The target was a RidA family protein: MIRRMPTHCEDETCSSCIIAGDYIFLAHHGGGQEKEDIVHQMRKTFESMTNTLSSVGATLDDVVQINLYLRDIKDFRLAADVFKEYFKNGSPVRMTTTTDFVGRTCLCQMDGIAYKPLVN

The starting minibinder was: GRLTVDVSEKALKKFVKELRKEYPDAKVIPNEPTDDERKPEVSYAINVPDDDGGYDIVQVFIYKRGDRYQVVIRNADKVKVKVED

In silico complex, binder last:
């Protein structure tokens, strides 16, 4: 069974997440672009992702996979260190890549997969 | 830790009022009414400052179960407001 959550970003071509069985597929998430500061944007990105997870009764503890997208690889260590604040009970698997973003001041985005079995 | 409590609507309203007073900046995540048991009716995401300049995230999920409610709190030990029936 597939359930789609409304967009989180004013783009109806993108669901915020999709529940497919026990898995939750998260769209790209970002935030904090008013400030060109990678630590600020990473924290706002996690807040946005948490809001989407919350809409389906999930938490960051349910996240098993993250793709981290950076505008500039020089930000890798600072961005990766923020994960310690959000994954205190164990880190998901992660791939980090560089890419361009639609927003000119966007330094990072993330998507991911959560696993949350729901039925007894 | 994670806390799960079943409460009346009256106890829920008291809890939500106290939660909103203590954490006025909590993000409110409502859902439209649904028959999907995994979707909370409303949830709250609360950034609680930790000792290192970052945050612990508390999430409060509220599920309607007939004429009662189930409240689930992630990181319940980090929040000052208690839920009780």
């Amino acid at each position: 069974m597939i359930r789609r959550m409304p967009t989180h970003c004013e783009d109806e071509t993108c669901s915020s997440c999709i529940i497919a069985g026990d898995y939750i597929f998260l769209a790209h998430h970002g935030g904090g672009q008013e400030k060109e500061d990678i630590v600020h944007q990473m924290r706002k990105t996690f807040e946005s992702m948490t809001n989407t997870l919350s809409s389906v009764g999930a938490t960051l503890d349910d996240v098993v996979q993250i793709n981290l997208y950076l505008r500039d690889i020089k930000d890798f260590r600072l961005a990766a260190d923020v994960f310690k604040e959000y994954f205190k009970n164990g880190s998901p698997v992660r791939m980090t890549t560089t890419t361009d973003f639609v927003g000119r001041t966007c330094l990072c985005q993330m998507d991911g997969i959560a696993y949350k079995p729901l039925v007894n | 830790g994670r806390l799960t409590v079943d409460v009346s609507e009256k106890a829920l309203k008291k809890f939500v009022k106290e939660l909103r007073k203590e954490y006025p900046d909590a993000k409110v995540i409502p859902n439209e009414p649904t028959d999907d048991e995994r979707k909370p009716e409303v949830s709250y995401a609360i950034n609680v400052p930790d000792d290192d300049g970052g945050y612990d995230i508390v999430q409060v999920f509220i599920y309607k179960r007939g004429d009662r409610y189930q409240v689930v709190i992630r990181n319940a030990d980090k929040v000052k407001v208690k839920v009780e029936d």

All structures and binding outcomes described here were predicted by computation, and none was measured.

In round 1, the binder carrying S43Y was predicted to form a far weaker interaction than the starting design, the first incumbent. S43, on the binder's third strand, had hydrogen-bonded to the backbone of target S54. The tyrosine variant could not be placed reliably on the target, perhaps because a ring could not fit where a small hydroxyl had approached the main chain.

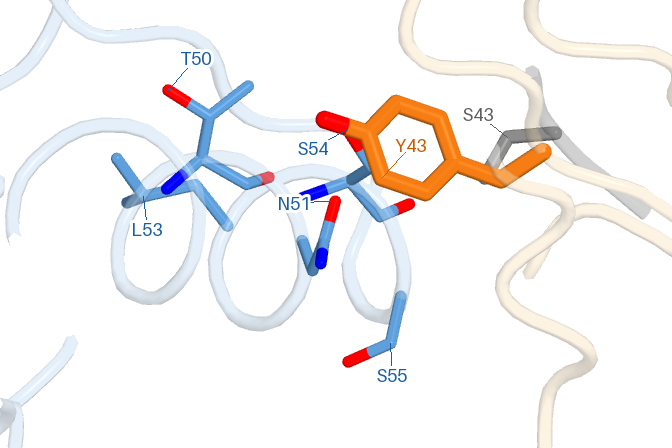
S43Y overlaid on the earlier pose, with the old side chain gray, the new one orange, and target T50, N51, S54 and S55 among the residues in blue. The close-ups each come from a single predicted structure, whose polar contacts are dashed; a bond that most other predictions lack is treated as absent in the text.

With G53W, in round 2, the modelled grip was far worse. Binder G53, on strand 4, had only grazed target R43, and the variant had no dependable binding orientation. So slight a contact did not explain the loss, although glycine allows backbone shapes and close approaches that tryptophan may have prevented.

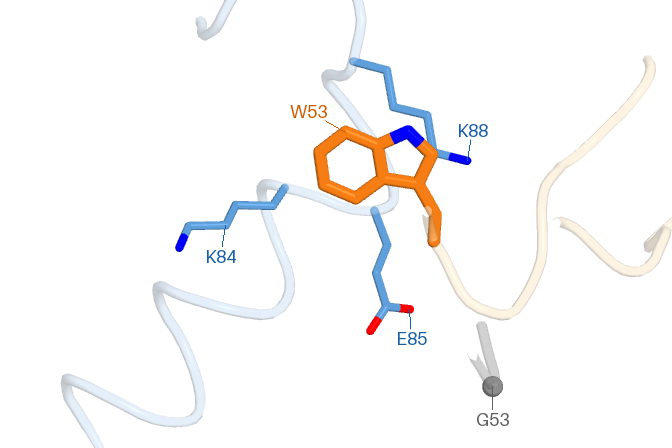
G53W overlaid on the earlier pose, near target K84, E85 and K88.

Round 3's I57Y was a heavy loser for predicted binding. The binder's isoleucine, on strand 4, had rested against T50 and Y86, both in target helices. With tyrosine, no convincing complex emerged, suggesting that this patch suited a compact aliphatic group better than a long ring with a polar tip.

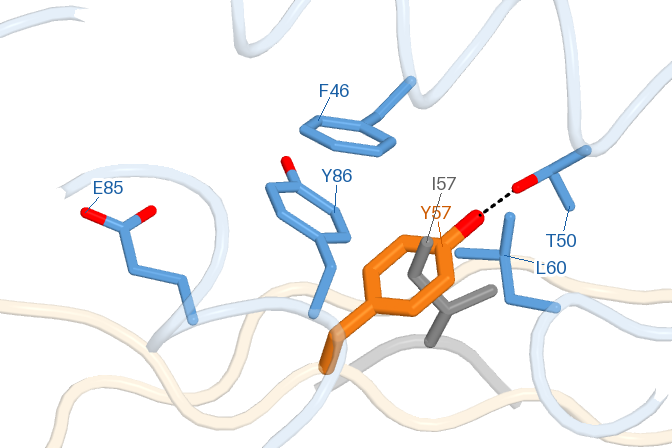
I57Y among target F46, T50, L60, E85 and Y86.

For variant F61Y, in round 4, computed affinity was far lower than the incumbent's. Binder F61, also on strand 4, had lain across target S54, G57 and T59. One added hydroxyl left the binder's placement uncertain, possibly because it crowded the surface or was buried without a partner.

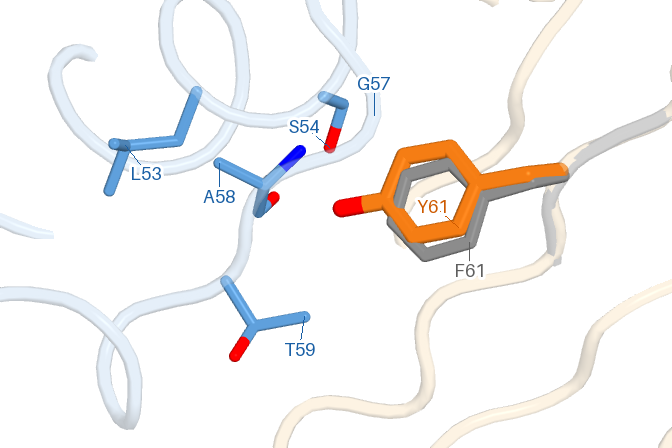
F61Y overlaid on the earlier pose, beside target S54, G57, A58 and T59.

Carrying N31Y, the round 5 design was expected to be a much weaker binder. N31, in a binder loop, had hydrogen-bonded to the backbone of target S55. No trustworthy arrangement was found with tyrosine, which was probably too large to stand in for the short amide.

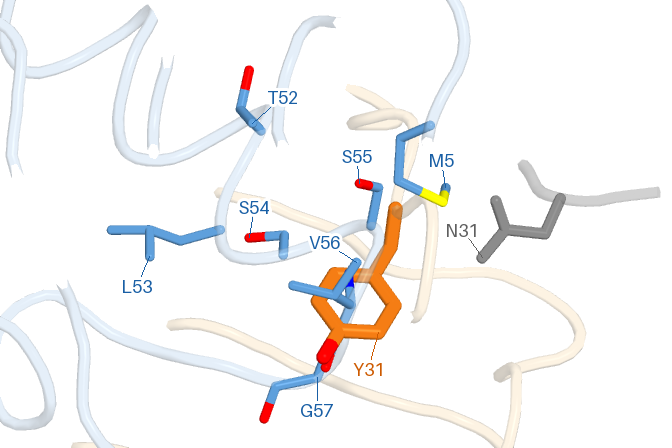
N31Y overlaid on the earlier pose, near target M5, S54, S55 and V56.

The change in round 6 was A45V, and the predicted hold became tighter. Alanine, on binder strand 3, had merely brushed target T50, N51 and S54, whereas valine settled against T50. Its extra methyl groups plausibly filled spare room. Binder I57 lost its own contact with that threonine, and binder N47 its hydrogen bond to target E47, yet the A45V design became the incumbent.

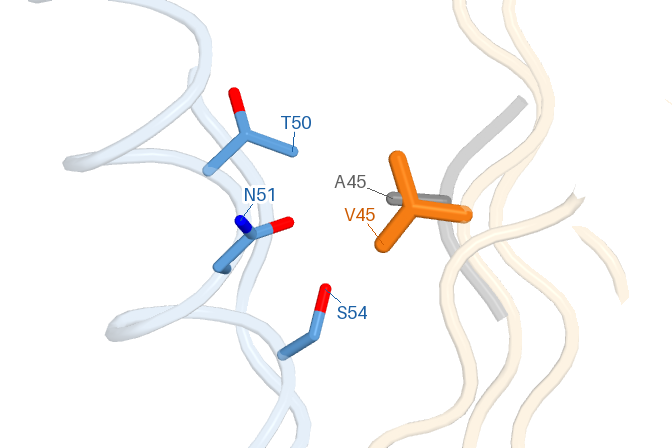
A45V facing target T50, N51 and S54.

Round 7 added I29T, and the modelled interaction was far weaker than the incumbent's. On binder strand 2, I29 had leaned on target N51 and S55; the threonine variant had no reliable placement. Although both partners were polar, they seemed to be better served by isoleucine's larger nonpolar surface than by a hydroxyl.

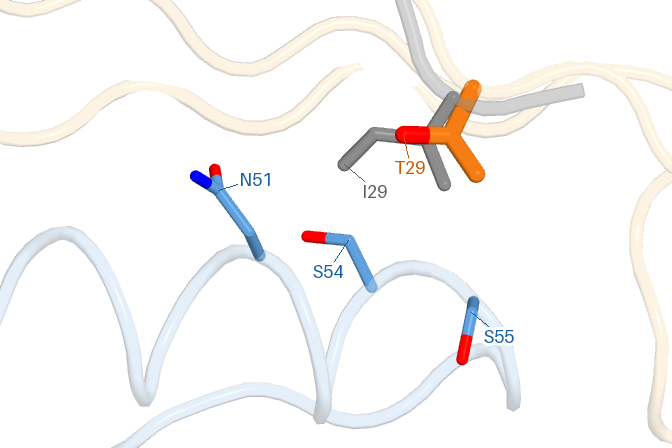
I29T beside target N51, S54 and S55.

With Q59Y, in round 8, the binder was predicted to grip about as well as before. The glutamine on strand 4 had hydrogen-bonded to target S54 and the A58 backbone. Tyrosine kept the packing against target T50 and T59 but bonded to the L60 backbone instead. Meanwhile, binder F61 gained contact with target A58, and binder R74 switched its salt bridge from target D61 to D62. The exchanges apparently balanced, and Q59 stayed.

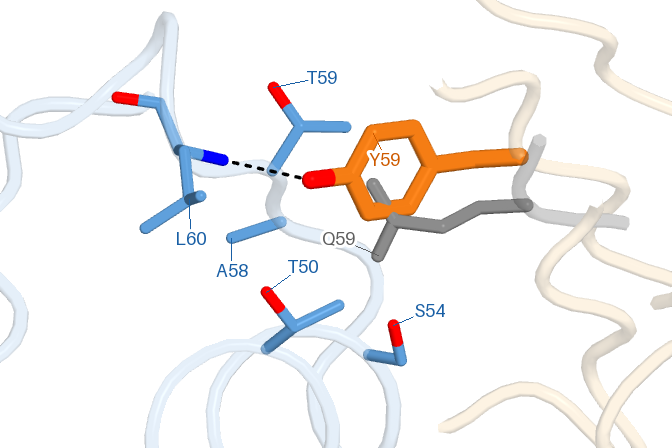
Q59Y with target T50, S54, A58, T59 and L60.

R74H, in round 9, was a big winner for predicted binding. Arginine, on binder strand 5, had touched target T59 and formed a salt bridge with D61, while histidine packed against both. An exposed salt bridge often yields little once the costs of shedding water and ordering a long side chain are paid, which may have favored the compact ring. R74H joined A45V in the incumbent.

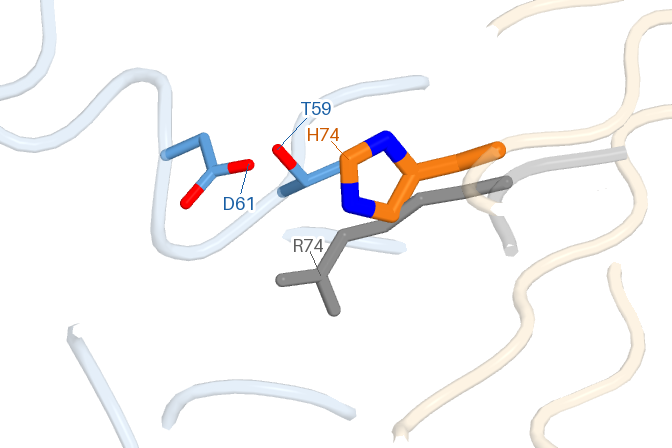
R74H next to target T59 and D61.

Round 10's variant, Y55K, had a computed affinity similar to the incumbent's. This position on binder strand 4 hydrogen-bonded to target K88 through its own backbone, a link that survived the mutation. Lysine added packing and a hydrogen bond with target Y86, but these brought no evident advantage, and Y55 was retained.

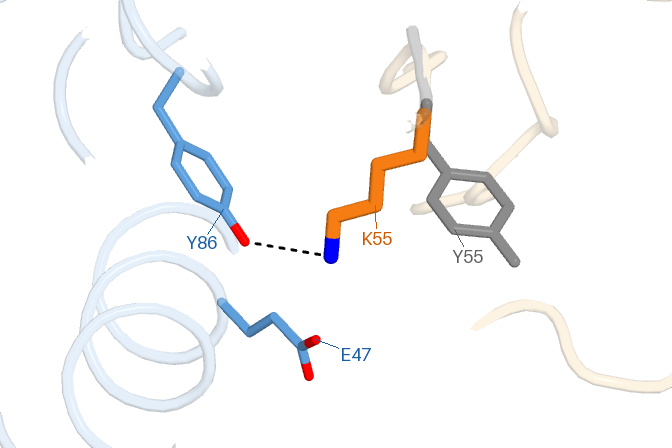
Y55K near target E47 and Y86.

Carrying Q59N, the design in round 11 was expected to bind far more weakly. Asparagine still bonded to target S54 and touched T59, but the bond to the A58 backbone disappeared, as did the packing of binder S43 against target S54. Since tyrosine had been tolerated here, reaching the target's main chain seemed more important than keeping an amide.

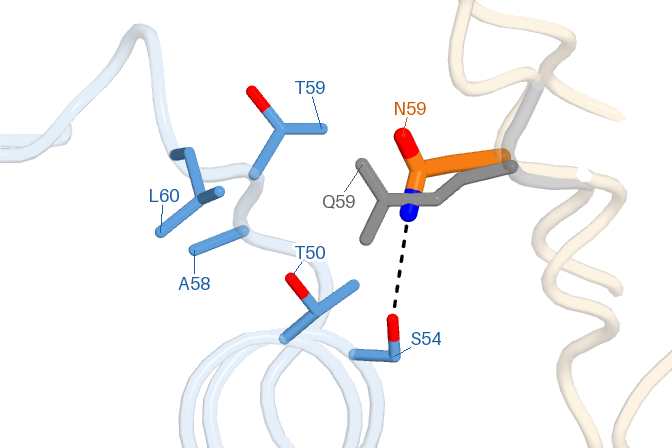
Q59N with target T50, S54, A58, T59 and L60.

The mutation in round 12 was F61A, and the modelled hold became looser. The binder's phenyl ring had covered target S54, G57, A58 and T59, whereas alanine made no lasting contact. The likely cost was uncovering that patch, where a glycine lets a flat ring lie close to the backbone.

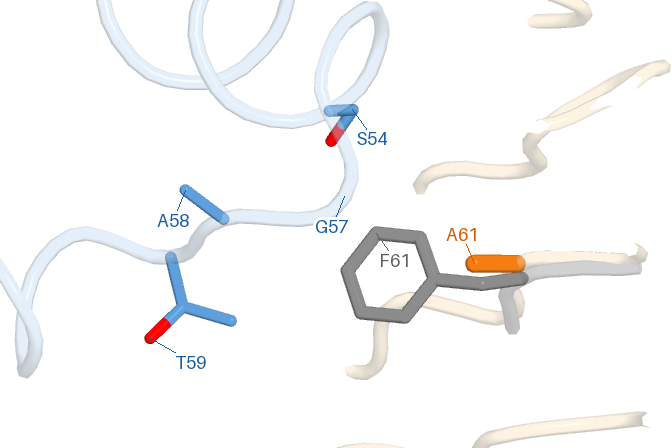
F61A opposite target S54, G57, A58 and T59.

In round 13, the binder carrying F61L formed a far weaker predicted interaction than the incumbent. Leucine reached target S54 and G57 but not A58 or T59. Binder S43 also lost its hydrogen bond and packing with target S54, and binder Y55 its backbone bond to target K88. A branched side chain may have disturbed the seating of the sheet, which would explain a larger penalty than alanine's.

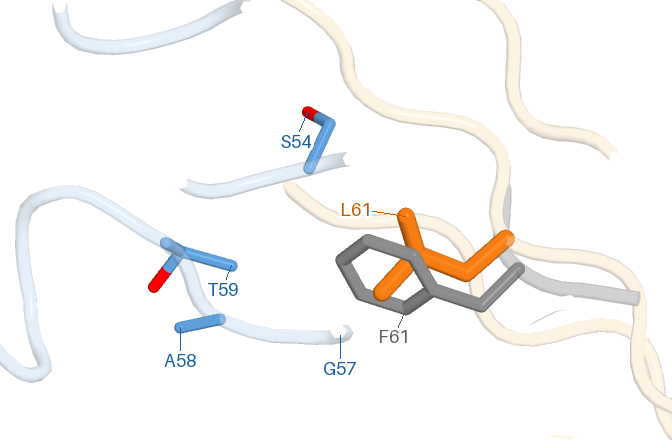
F61L opposite target S54, G57, A58 and T59.

With N31D, in round 14, the computed grip was much worse. The bond to the target S55 backbone vanished, leaving aspartate only skimming M5 and S55, and a new hydrogen bond from binder T34 to target R3 did not compensate. Aspartate has asparagine's shape but lacks its donor group. Taken with N31Y, this suggested a need for a small hydrogen-bond donor.

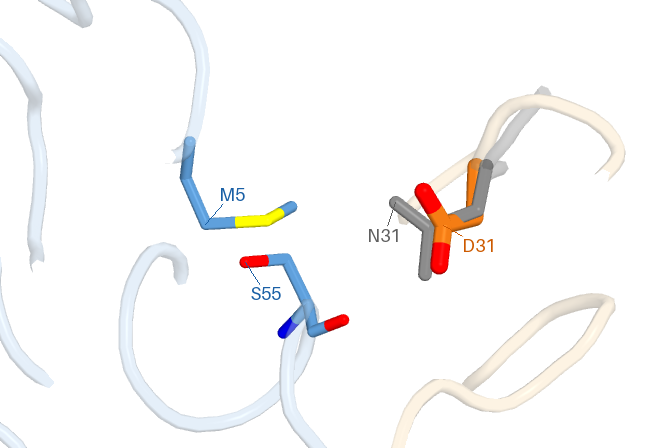
N31D near target M5 and S55.

Round 15's I57G lost by a wide margin in predicted binding. Glycine gave up the packing against target Y86 without any persistent replacement, and the backbone bond from binder Y55 to target K88 also went. Glycine may additionally have loosened the strand. As tyrosine had also fared badly, the position appeared to call for a medium-sized hydrophobic group.

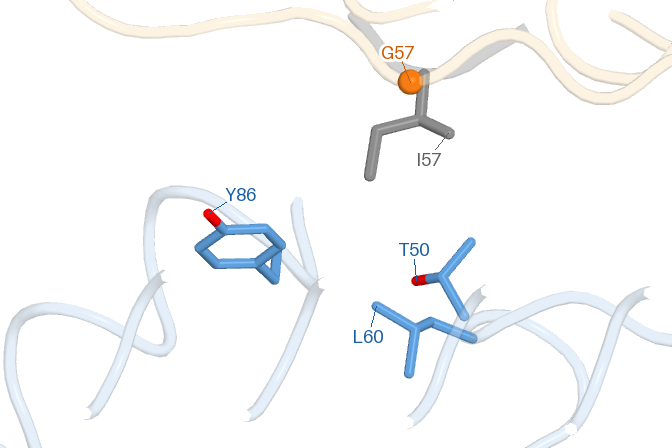
I57G with target T50, L60 and Y86.

For variant K39I, in round 16, computed affinity was higher than the incumbent's. Lysine, in a binder loop, had contacted only target M5, while isoleucine nestled against R3, M5 and V56. Nearby, binder T34 gained a hydrogen bond to target R3, and binder P40 a contact with target S55. Binder R38 traded bonds to the target backbone at G21 and K116 for one at M1, and binder D36 stopped packing against target R3. An uncharged, branched group plausibly suited this hydrophobic patch beside an arginine, and K39I was carried forward.

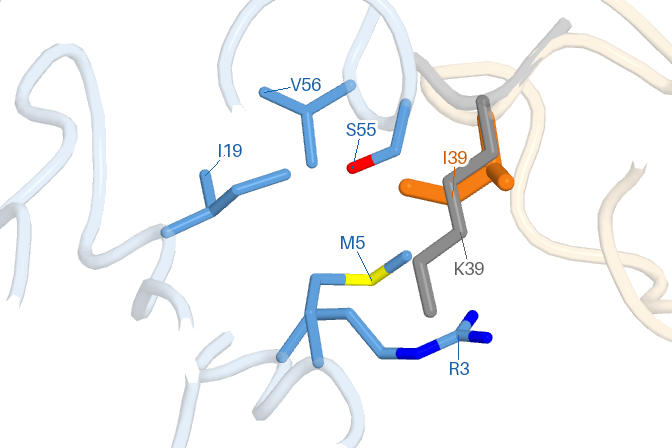
K39I among target R3, M5, I19, S55 and V56.

Carrying E37P, the round 17 design was expected to bind much like the incumbent. Neither glutamate nor proline at this binder loop position kept in touch with the target, so the lost charge and stiffer backbone presumably mattered little. The mutation was not kept.

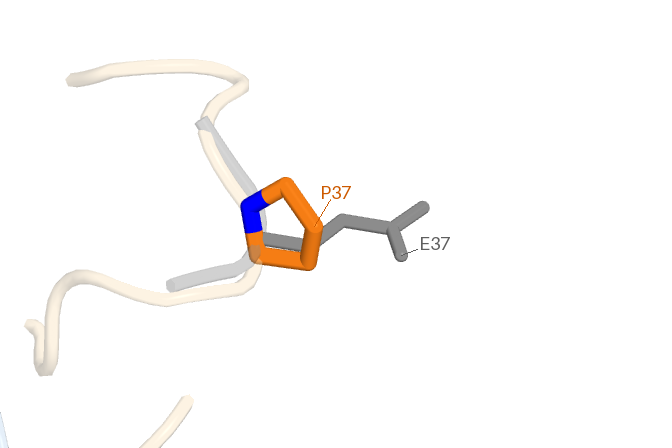
E37P in the binder, with no target residue near enough to be drawn.

The change in round 18 was K27R, and the predicted hold was neither tighter nor looser. Lysine, on binder strand 2, had rested on target N51. Arginine kept that contact, hydrogen-bonded to the same residue, and added packing and a salt bridge with target E47. The richer contacts did not account for the level result, and K27 remained.

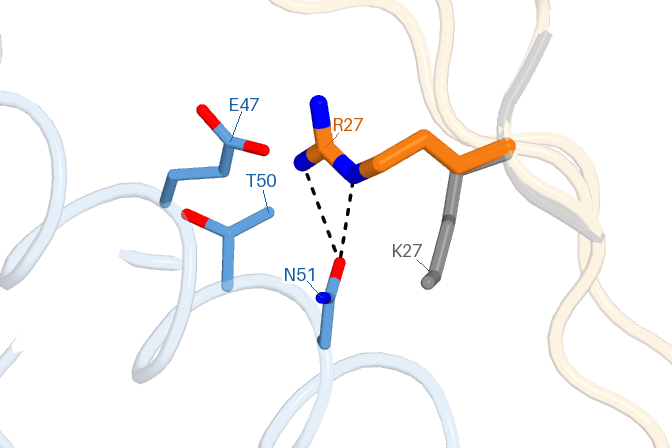
K27R beside target E47, T50 and N51.

The best design overall was A45V+R74H+K39I, predicted to bind far better than the start and modelled in a confident complex: GRLTVDVSEKALKKFVKELRKEYPDAKVIPNEPTDDERIPEVSYVINVPDDDGGYDIVQVFIYKRGDRYQVVIHNADKVKVKVED

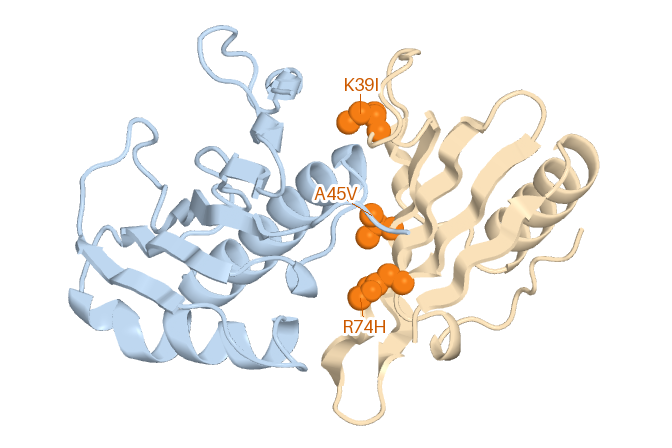
The whole final complex, with the target pale blue, the binder pale orange, and binder I39, V45 and H74 as orange spheres.

Against this target, the predictions favored closely fitted side chains along its stretch from T50 to D61. On the binder, that meant valine at 45 against target T50, histidine at 74 against target T59 and D61, and phenylalanine at 61 across target S54 and G57 to T59. They also favored isoleucine at three binder positions: 29, against target N51 and S55; 39, against target R3, M5 and V56; and 57, against target Y86.

The favored polar groups reached the target's backbone: a small donor at binder 31 for target S55, serine at 43 for target S54, and a sufficiently long side chain at 59, either glutamine or tyrosine. Salt bridges from binder D36 to target R3, and from binder D50 and D56 to target K88, persisted but were never tested by mutation.

The predictions disfavored tyrosine at binder 31, 43, 57 and 61, tryptophan at 53, aspartate at 31, and smaller side chains at 29, 57, 59 and 61. Extra polar contacts from binder 27 or 55 made little difference. On the whole, the models preferred a snug shape and well-placed bonds to the target's backbone over additional charge pairs.